# Changes to a minibinder against a Nocardia oxidase family protein

The target was a pyridoxamine 5'-phosphate oxidase family protein from Nocardia.

Target sequence: MAGSEETPASGAGTRLTVGIERAEALRLLAAAPFGRIVFTHDALPAVRPVNHVIGADGSIVFCTRLSAGLVPASGRSVIVAYQADDIDPVRRTGWSVLAIGPAHTIAAGELAAEYARRLGTWDDPAGAVLGMEPTLVSGTRMIEEAAV

Starting binder: DDDDDDDDDDDDEKFLRYLKLAFAFNAVALEIMLNELNNLIIEYKEAKDDDDDDAEELKEEIKALKLLIIQYVQQFIDAIEKLIRRHRRRRRR

Folding the sequences together gives this model.
């Protein structure tokens, strides 16, 4: 406790931020309990928390009521971001992953119904099921560096 | 000199401020993608010079990121055009 201002990090240790390779970042995101879709509405950013699962093709799949015009009918896509994290608020360690890529509606049918079942009741059952390709992936990890 | 109606000018001023914010945000987003593209190109050149097997994978990543950037720009332009059309309709009596 002594000298917390003058003593450098006085036994609290410093926090180091390191990058995460794509494969590890996607693995962490897949295991996360939920994420946040970041999209544009009228050319400005908006954010909405959603549940997600990972599709067999590696896509990030979620169900939401994103308004019409953001994800147009089948055959078109929209660029969004998807973020997940797991940060310990006491140790101030953890990770954050951001994926950017095209999202599209998964057409109604057996595949969409299977994803909806896996996604549960996080959202209104009338919501659309979307799949996103993680084209650009970045991740950071905050780790505790031993000071003493 | 053509200062006819403060109500219309006020609406135009608010709309212009909105557009400036939209351009500023999306310019930053685009800059981030372009910086990552530059990083991939540098990695590709190094892998190519070293006859590294990773060069072909990097080439495909570059292609995918170029397409992402192009689609992002097109999406932004479409949103701006929609906003301009909507603003014009509100201005009509």
């Amino acid at each position: 406790m002594a000298g917390s201002e003058e003593t450098p990090a006085s036994g609290a240790g410093t926090r180091l931020t390191v990058g995460i390779e794509r494969a590890e970042a996607l693995r962490l995101l897949a295991a996360a309990p939920f994420g946040r879709i970041v999209f544009t509405h009228d050319a400005l950013p908006a954010v909405r928390p959603v549940n997600h699962v990972i599709g067999a093709d590696g896509s990030i799949v979620f169900c939401t009521r994103l308004s019409a015009g953001l994800v147009p009918a089948s055959g078109r896509s929209v660029i969004v971001a998807y973020q997940a994290d797991d940060i310990d608020p006491v140790r101030r360690t953890g990770w954050s992953v951001l994926a950017i890529g095209p999202a599209h509606t998964i057409a109604a049918g057996e595949l969409a119904a299977e994803y909806a079942r896996r996604l549960g009741t996080w959202d209104d059952p009338a919501g659309a099921v979307l799949g996103m390709e993680p084209t650009l992936v970045s991740g950071t990890r905050m780790i505790e560096e031993a000071a003493v | 000199d053509d200062d006819d109606d403060d109500d219309d000018d006020d609406d135009d001023e608010k709309f212009l401020r909105y557009l400036k914010l939209a351009f500023a945000f999306n310019a930053v987003a685009l800059e981030i993608m372009l910086n990552e593209l530059n990083n991939l190109i540098i990695e590709y050149k190094e892998a190519k010079d070293d006859d590294d097997d990773d060069a072909e994978e990097l080439k495909e990543e570059i292609k995918a990121l170029k397409l992402l950037i192009i689609q992002y720009v097109q999406q932004f332009i479409d949103a701006i055009e929609k906003l301009i059309r909507r603003h014009r309709r509100r201005r009509r009596r």

All structures and binding outcomes here were predicted by computer, and none was measured.

## Trial 1: Ala79Tyr + Leu83Asn

Both positions lay on the binder's second helix, where Ala79 packed against the target's Ala43 and Leu83 against the neighbouring Asp42. Together, the changes lowered predicted affinity, and the starting design remained the current lead.

The variant could not be placed on the target with confidence, so its contacts were unknown. A tyrosine ring may have crowded the target loop carrying these residues, or the polar asparagine may have been a poor substitute for leucine's packing.

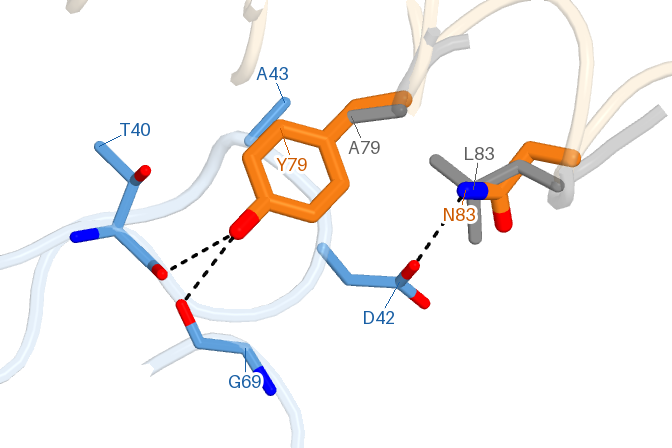
Ala79Tyr + Leu83Asn near target Thr40, Asp42, Ala43 and Gly69, with old side chains in gray, new ones in orange and target residues in blue. Throughout, dashed lines are the polar contacts of just the one model drawn; only those that persist from model to model count as bonds in the text.

## Trial 2: Leu21Asp + Leu65Val

Leu21, on the binder's first helix, only grazed target Leu44, and Leu65, on the second, only grazed target Thr135. The prediction read as a probable gain in affinity, and the variant became the current lead.

Asp21 stayed at the fringe of Leu44. Val65 packed against target Leu136, and the binder's unchanged Met33 picked up a contact with target Ile100. Closer hydrophobic packing on this group of strands was a plausible explanation, although neither change was tried separately.

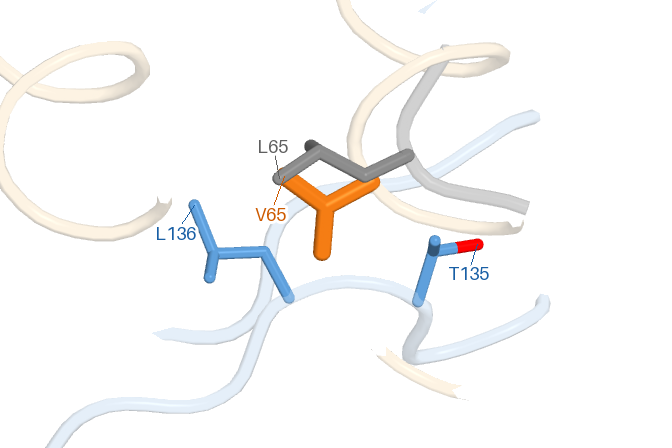
Leu65Val beside target Thr135 and Leu136.

## Trial 3: Phe25His + Leu68Asn

Phe25, on the first helix, rested on target Pro45. Leu68, on the second, lay across target Ile79, Ile100, Gly101 and Thr135. As modelled, this variant may well bind far less tightly than the current lead, and it was dropped.

His25 still reached Pro45 and also touched Leu44. Asn68 kept Ile79 and Thr135, forming a hydrogen bond to the latter, but lost Ile100 and Gly101. Burying an amide on a mostly nonpolar surface costs favourable interactions with water, which the new bond may not have repaid. The more polar ring at position 25 could also have contributed.

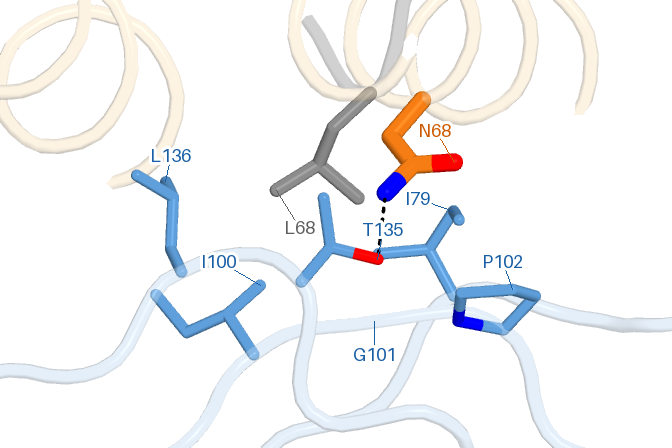
Leu68Asn among target Ile79, Ile100, Gly101, Pro102, Thr135 and Leu136.

## Trial 4: Tyr18His + Glu61Arg

Tyr18, on the first helix, hydrogen-bonded to the backbone of target Asp42 and packed against Leu44. Glu61, on the second, made only glancing contact with target Arg22. Judged against the current lead, the pair conferred improved predicted binding, and both changes were carried forward.

His18 preserved the hydrogen bond and the packing with a smaller ring. Arg61 brought a positive charge close to the positive Arg22, which would ordinarily be unfavourable. The contacts did not explain the gain.

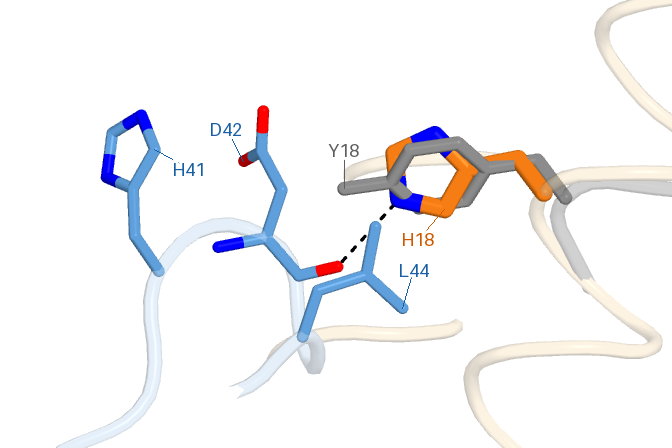
Tyr18His next to target His41, Asp42 and Leu44.

## Trial 5: Ala27Gly + Glu36Ala

On the first helix, Ala27 had no consistent contact with the target, while Glu36 leaned on target Leu136. Predicted binding improved after these changes, making this variant the current lead.

Gly27 likewise stayed clear of the target. Ala36 kept the contact with Leu136, and the binder's Met33 lost its contact with Ile100. Removing a carboxylate from beside a hydrophobic side chain may have made that surface easier to bury. Glycine usually destabilizes a helix, but its own effect here was not isolated.

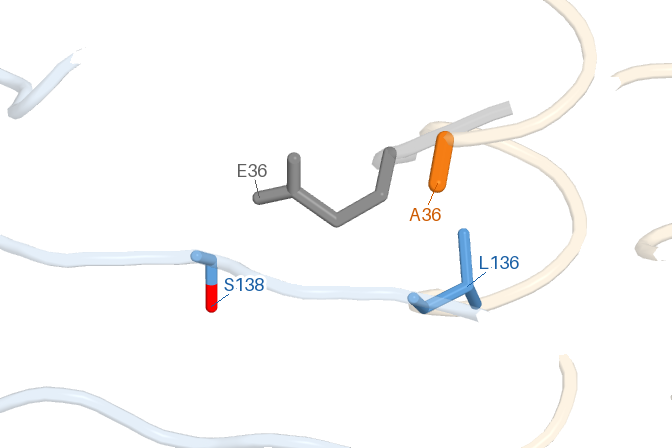
Glu36Ala near target Leu136 and Ser138.

## Trial 6: Leu68Phe + Leu83Val

In the current lead, Leu68 spanned target Ile79, Ile100, Gly101, Thr135 and Leu136, and Leu83 packed against target Asp42. The two changes sharply lowered predicted affinity and were not kept.

Phe68 held most of leucine's partners but lost Gly101, while Val83 still touched Asp42. Elsewhere, the binder's Ile80 met target Ala43, and its Phe25 lost a contact with target Thr40. A rigid ring may have fitted the surface around Gly101 less closely than leucine did, suggesting that shape mattered as well as hydrophobicity. Valine's weaker preference for helices was another possible cost.

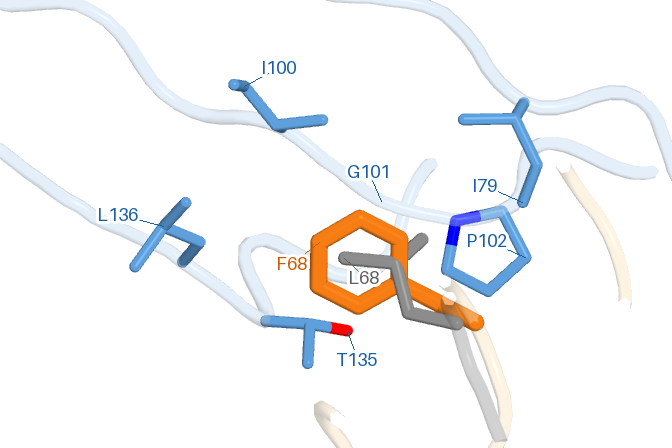
Leu68Phe with target Ile79, Ile100, Gly101, Pro102, Thr135 and Leu136.

## Trial 7: Ala22Leu + Leu68Val

Ala22, on the first helix, sat against target Ala43, and Leu68 covered the strand surface from target Ile79 to Leu136. The model pointed to a probable large loss of affinity, so the current lead stood.

No reliable bound arrangement emerged. Leucine may have been too large for the space beside Ala43, and valine too short to cover the surface that Leu68 had reached. Either could have been responsible.

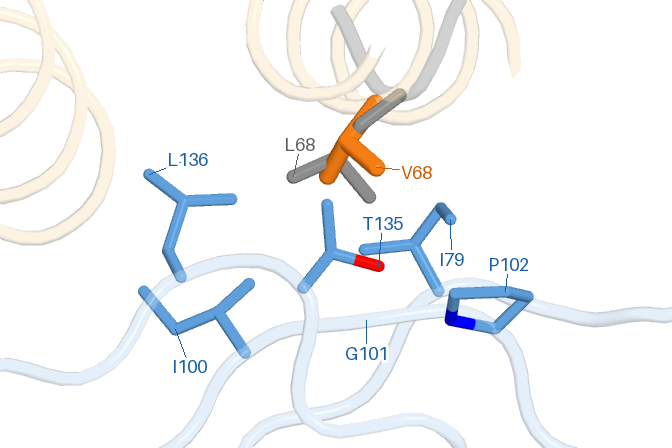
Leu68Val with target Ile79, Ile100, Gly101, Pro102, Thr135 and Leu136.

## Trial 8: Ala22Met + Gln75Ile

Ala22 packed against target Ala43. Gln75, on the second helix, both packed against target Ile79 and hydrogen-bonded to its backbone. According to the prediction, this variant may well bind much more weakly than the current lead, and it was set aside.

Its position on the target was again uncertain. Isoleucine's side chain cannot form hydrogen bonds, so it could not have replaced the glutamine amide at the target strand. Methionine, like leucine before it, also added bulk at position 22, which was consistent with a tight space there but did not establish one.

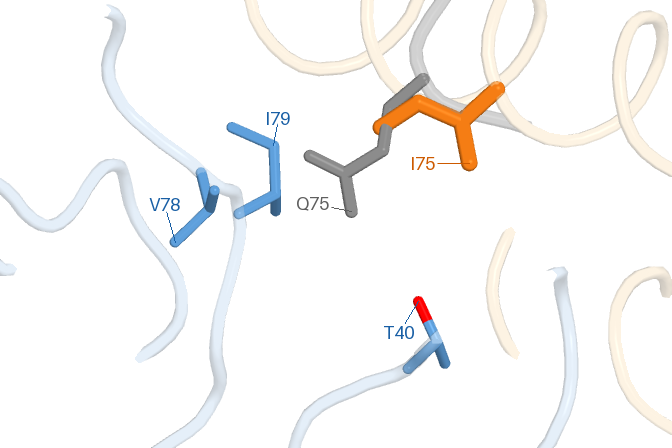
Gln75Ile near target Thr40, Val78 and Ile79.

## Trial 9: Gln75Arg + Phe76Trp

Gln75 supplied the hydrogen bond to the backbone of target Ile79, and the adjacent Phe76 packed against target Ala43. Relative to the current lead, these changes conferred greatly diminished predicted binding, and neither was retained.

Arg75 gave up Ile79, bonded instead to the backbone of target Ser77, and came close to the like charge of target Arg76. The binder's Trp76 only brushed Ala43. Loss of the bond to Ile79 was a possible cause shared with the isoleucine variant, with charge repulsion and poorer ring packing perhaps adding to it.

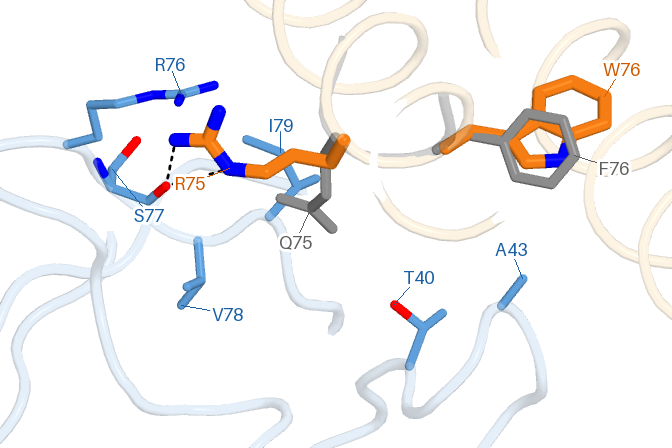
Gln75Arg + Phe76Trp near target Thr40, Ala43, Arg76, Ser77, Val78 and Ile79.

## Trial 10: Asp2Glu + Ile62Val

Neither Asp2, at the binder's acidic N-terminus, nor Ile62, on its second helix, touched the target consistently. Predicted binding remained comparable, and the current lead was unchanged.

Both replacements kept the original chemical character and stayed off the interface. The binder's Phe25 lost its contact with target Thr40 at no evident cost, suggesting that this contact was marginal.

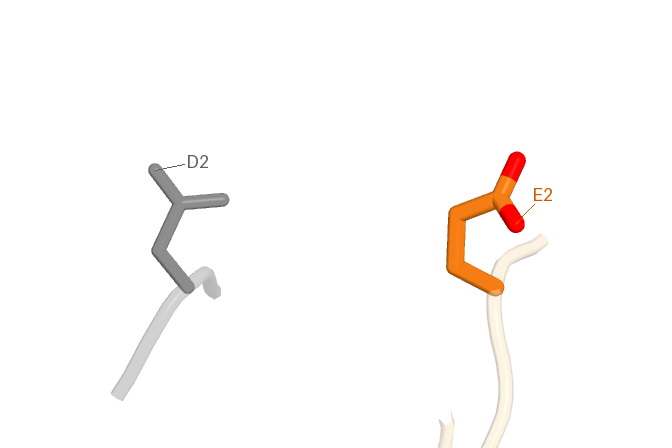
Asp2Glu, with the old binder superimposed on the new pose and no target residue near enough to show.

## Trial 11: Asp10Gln + Arg90Lys

Asp10 and Arg90 lay in the charged stretches at opposite ends of the binder, without lasting target contacts. Changing them left predicted affinity essentially unchanged, and the variant was not adopted.

Gln10 and Lys90 found no partners either. Removing one negative charge from a long acidic run and exchanging one basic residue for another probably altered little that the target encountered.

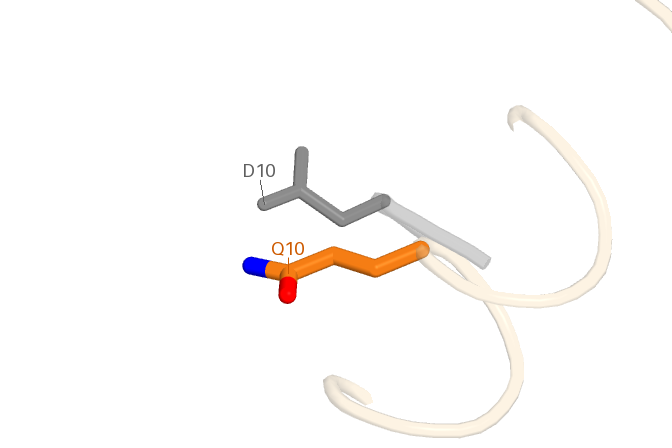
Asp10Gln, with no target residue close enough to be drawn.

## Trial 12: Asp54Asn + Glu57Asp

Asp54 and Glu57 sat early in the second helix, and neither engaged the target steadily. There was probably no real difference in modelled affinity, so the current lead stayed.

Asn54 and Asp57 also remained out of contact. Neutralizing one acid and shortening another was presumably tolerated because both lay outside the binding surface.

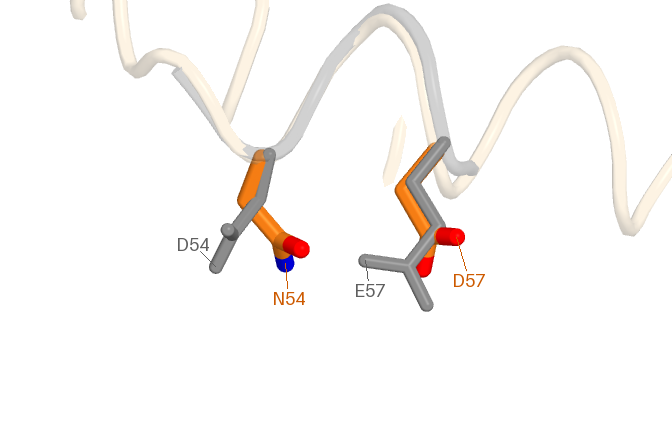
Asp54Asn + Glu57Asp, with no target residue within drawing range.

## Trial 13: Glu13Ala + Phe25Tyr

Glu13, on the first helix, had no regular target partner, whereas Phe25 packed against target Thr40 and Pro45. The computed result suggested that this variant may well bind as tightly as the current lead, which it did not replace.

Ala13 made no steady contact, and Tyr25 kept Pro45 while losing Thr40. Aromatic rings pack well against proline, and retaining that pairing may have been sufficient. The added hydroxyl brought no apparent benefit.

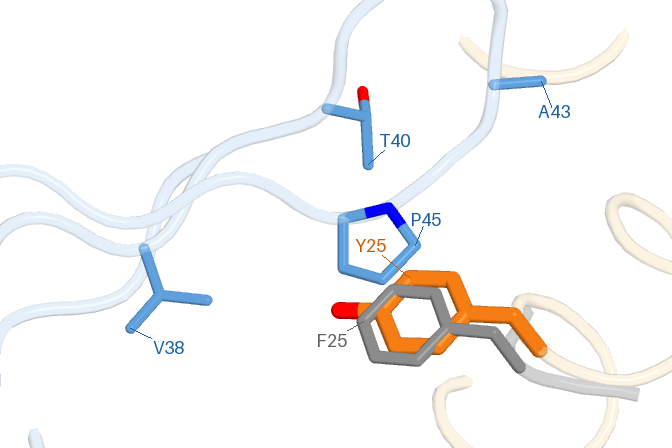
Phe25Tyr among target Val38, Thr40, Ala43 and Pro45.

## Trial 14: Tyr72Phe + Ile80Asn

On the second helix, Tyr72 packed against target Ile79, and Ile80 lightly touched target Ala43. Compared with the current lead, the pair conferred diminished predicted binding and was discarded.

Phe72 still packed against Ile79, but Asn80 had no steady target contact. The binder's Ala79 also lost Ala43, and its Phe25 lost Thr40. Asparagine, being polar and less suited to a helix, may have loosened the packing around the target loop. A role for the missing tyrosine hydroxyl could not be excluded.

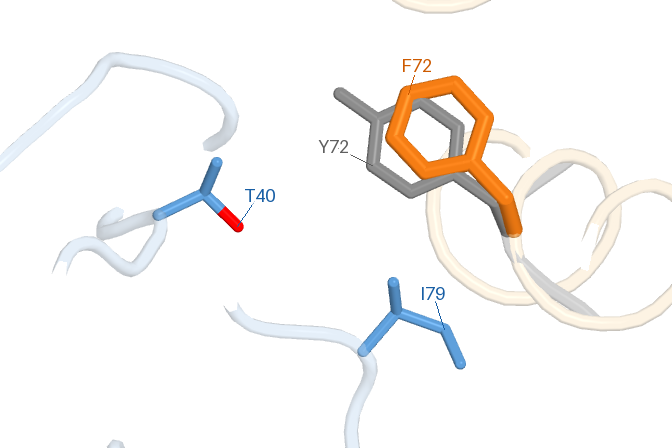
Tyr72Phe near target Thr40 and Ile79.

## Trial 15: Ala79Leu + Leu83His

Ala79 and Leu83 packed against target Ala43 and Asp42, respectively. Predicted binding deteriorated markedly after these changes, and the current lead was kept.

Leu79 still touched Ala43, but His83 no longer held Asp42. The binder's His18 gained packing against Asp42, and its Phe25 lost Thr40. As in the first trial, a larger residue at 79 came with a more polar one at 83. Crowding of the loop, loss of leucine's packing, or both could have accounted for the two results.

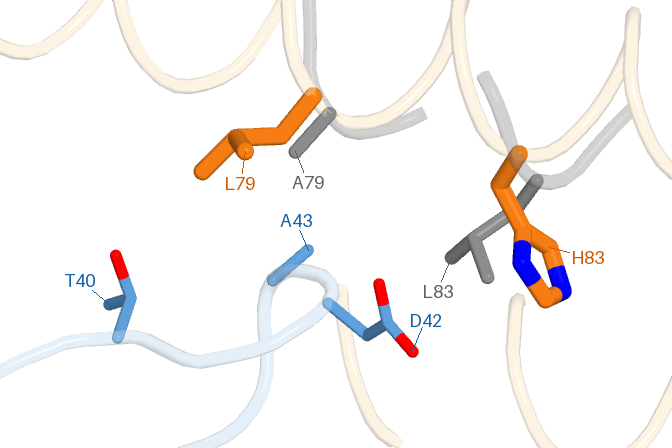
Ala79Leu + Leu83His beside target Thr40, Asp42 and Ala43.

## The best design

The best design came from trial 5 and carried Tyr18His + Leu21Asp + Ala27Gly + Glu36Ala + Glu61Arg + Leu65Val. It was predicted to bind far better than the starting design, with a confidently modelled interface.

Final sequence: DDDDDDDDDDDDEKFLRHLKDAFAFNGVALEIMLNALNNLIIEYKEAKDDDDDDAEELKERIKAVKLLIIQYVQQFIDAIEKLIRRHRRRRRR

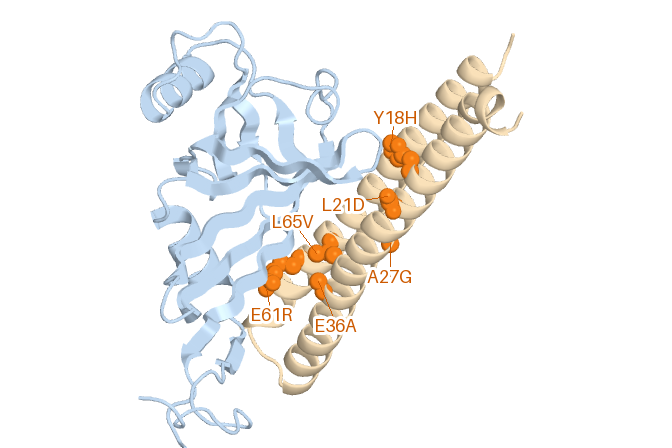
The whole final complex, with the target in pale blue, the binder in pale orange and side chains that differ from the start as orange spheres.

## What this target wants from a binder

The predictions favoured a binder whose two helices covered two regions of the target. Because changes came in pairs, the preferences at individual positions remain inferences.

On the target's strand surface of Ile79, Ile100, Gly101, Thr135 and Leu136, they favoured leucine at binder position 68. Every variant with a polar, aromatic or shorter residue there fared far worse. The binder's Met33, Ala36 and Val65 surrounded target Leu136 with nonpolar side chains, while Tyr72 packed against target Ile79. Glutamines supplied the hydrogen bonds, Gln71 to target Ser77 and Gln75 to the backbone of target Ile79.

Around the target's Asp42 to Pro45, the predictions favoured small residues at binder positions 22 and 79, Phe76 against Ala43, Leu83 against Asp42, and phenylalanine or tyrosine at 25 over Pro45. The binder's His18 and Asn26 hydrogen-bonded to the loop backbone, and its Arg86 formed a salt bridge with Asp42, although positions 26 and 86, like 71, were never varied.

The predictions argued against added bulk beside target Ala43, polar replacements at binder positions 68, 80 and 83, and giving up the Gln75 hydrogen bond, particularly for a positive charge near target Arg76. Conservative changes away from the interface made little predicted difference.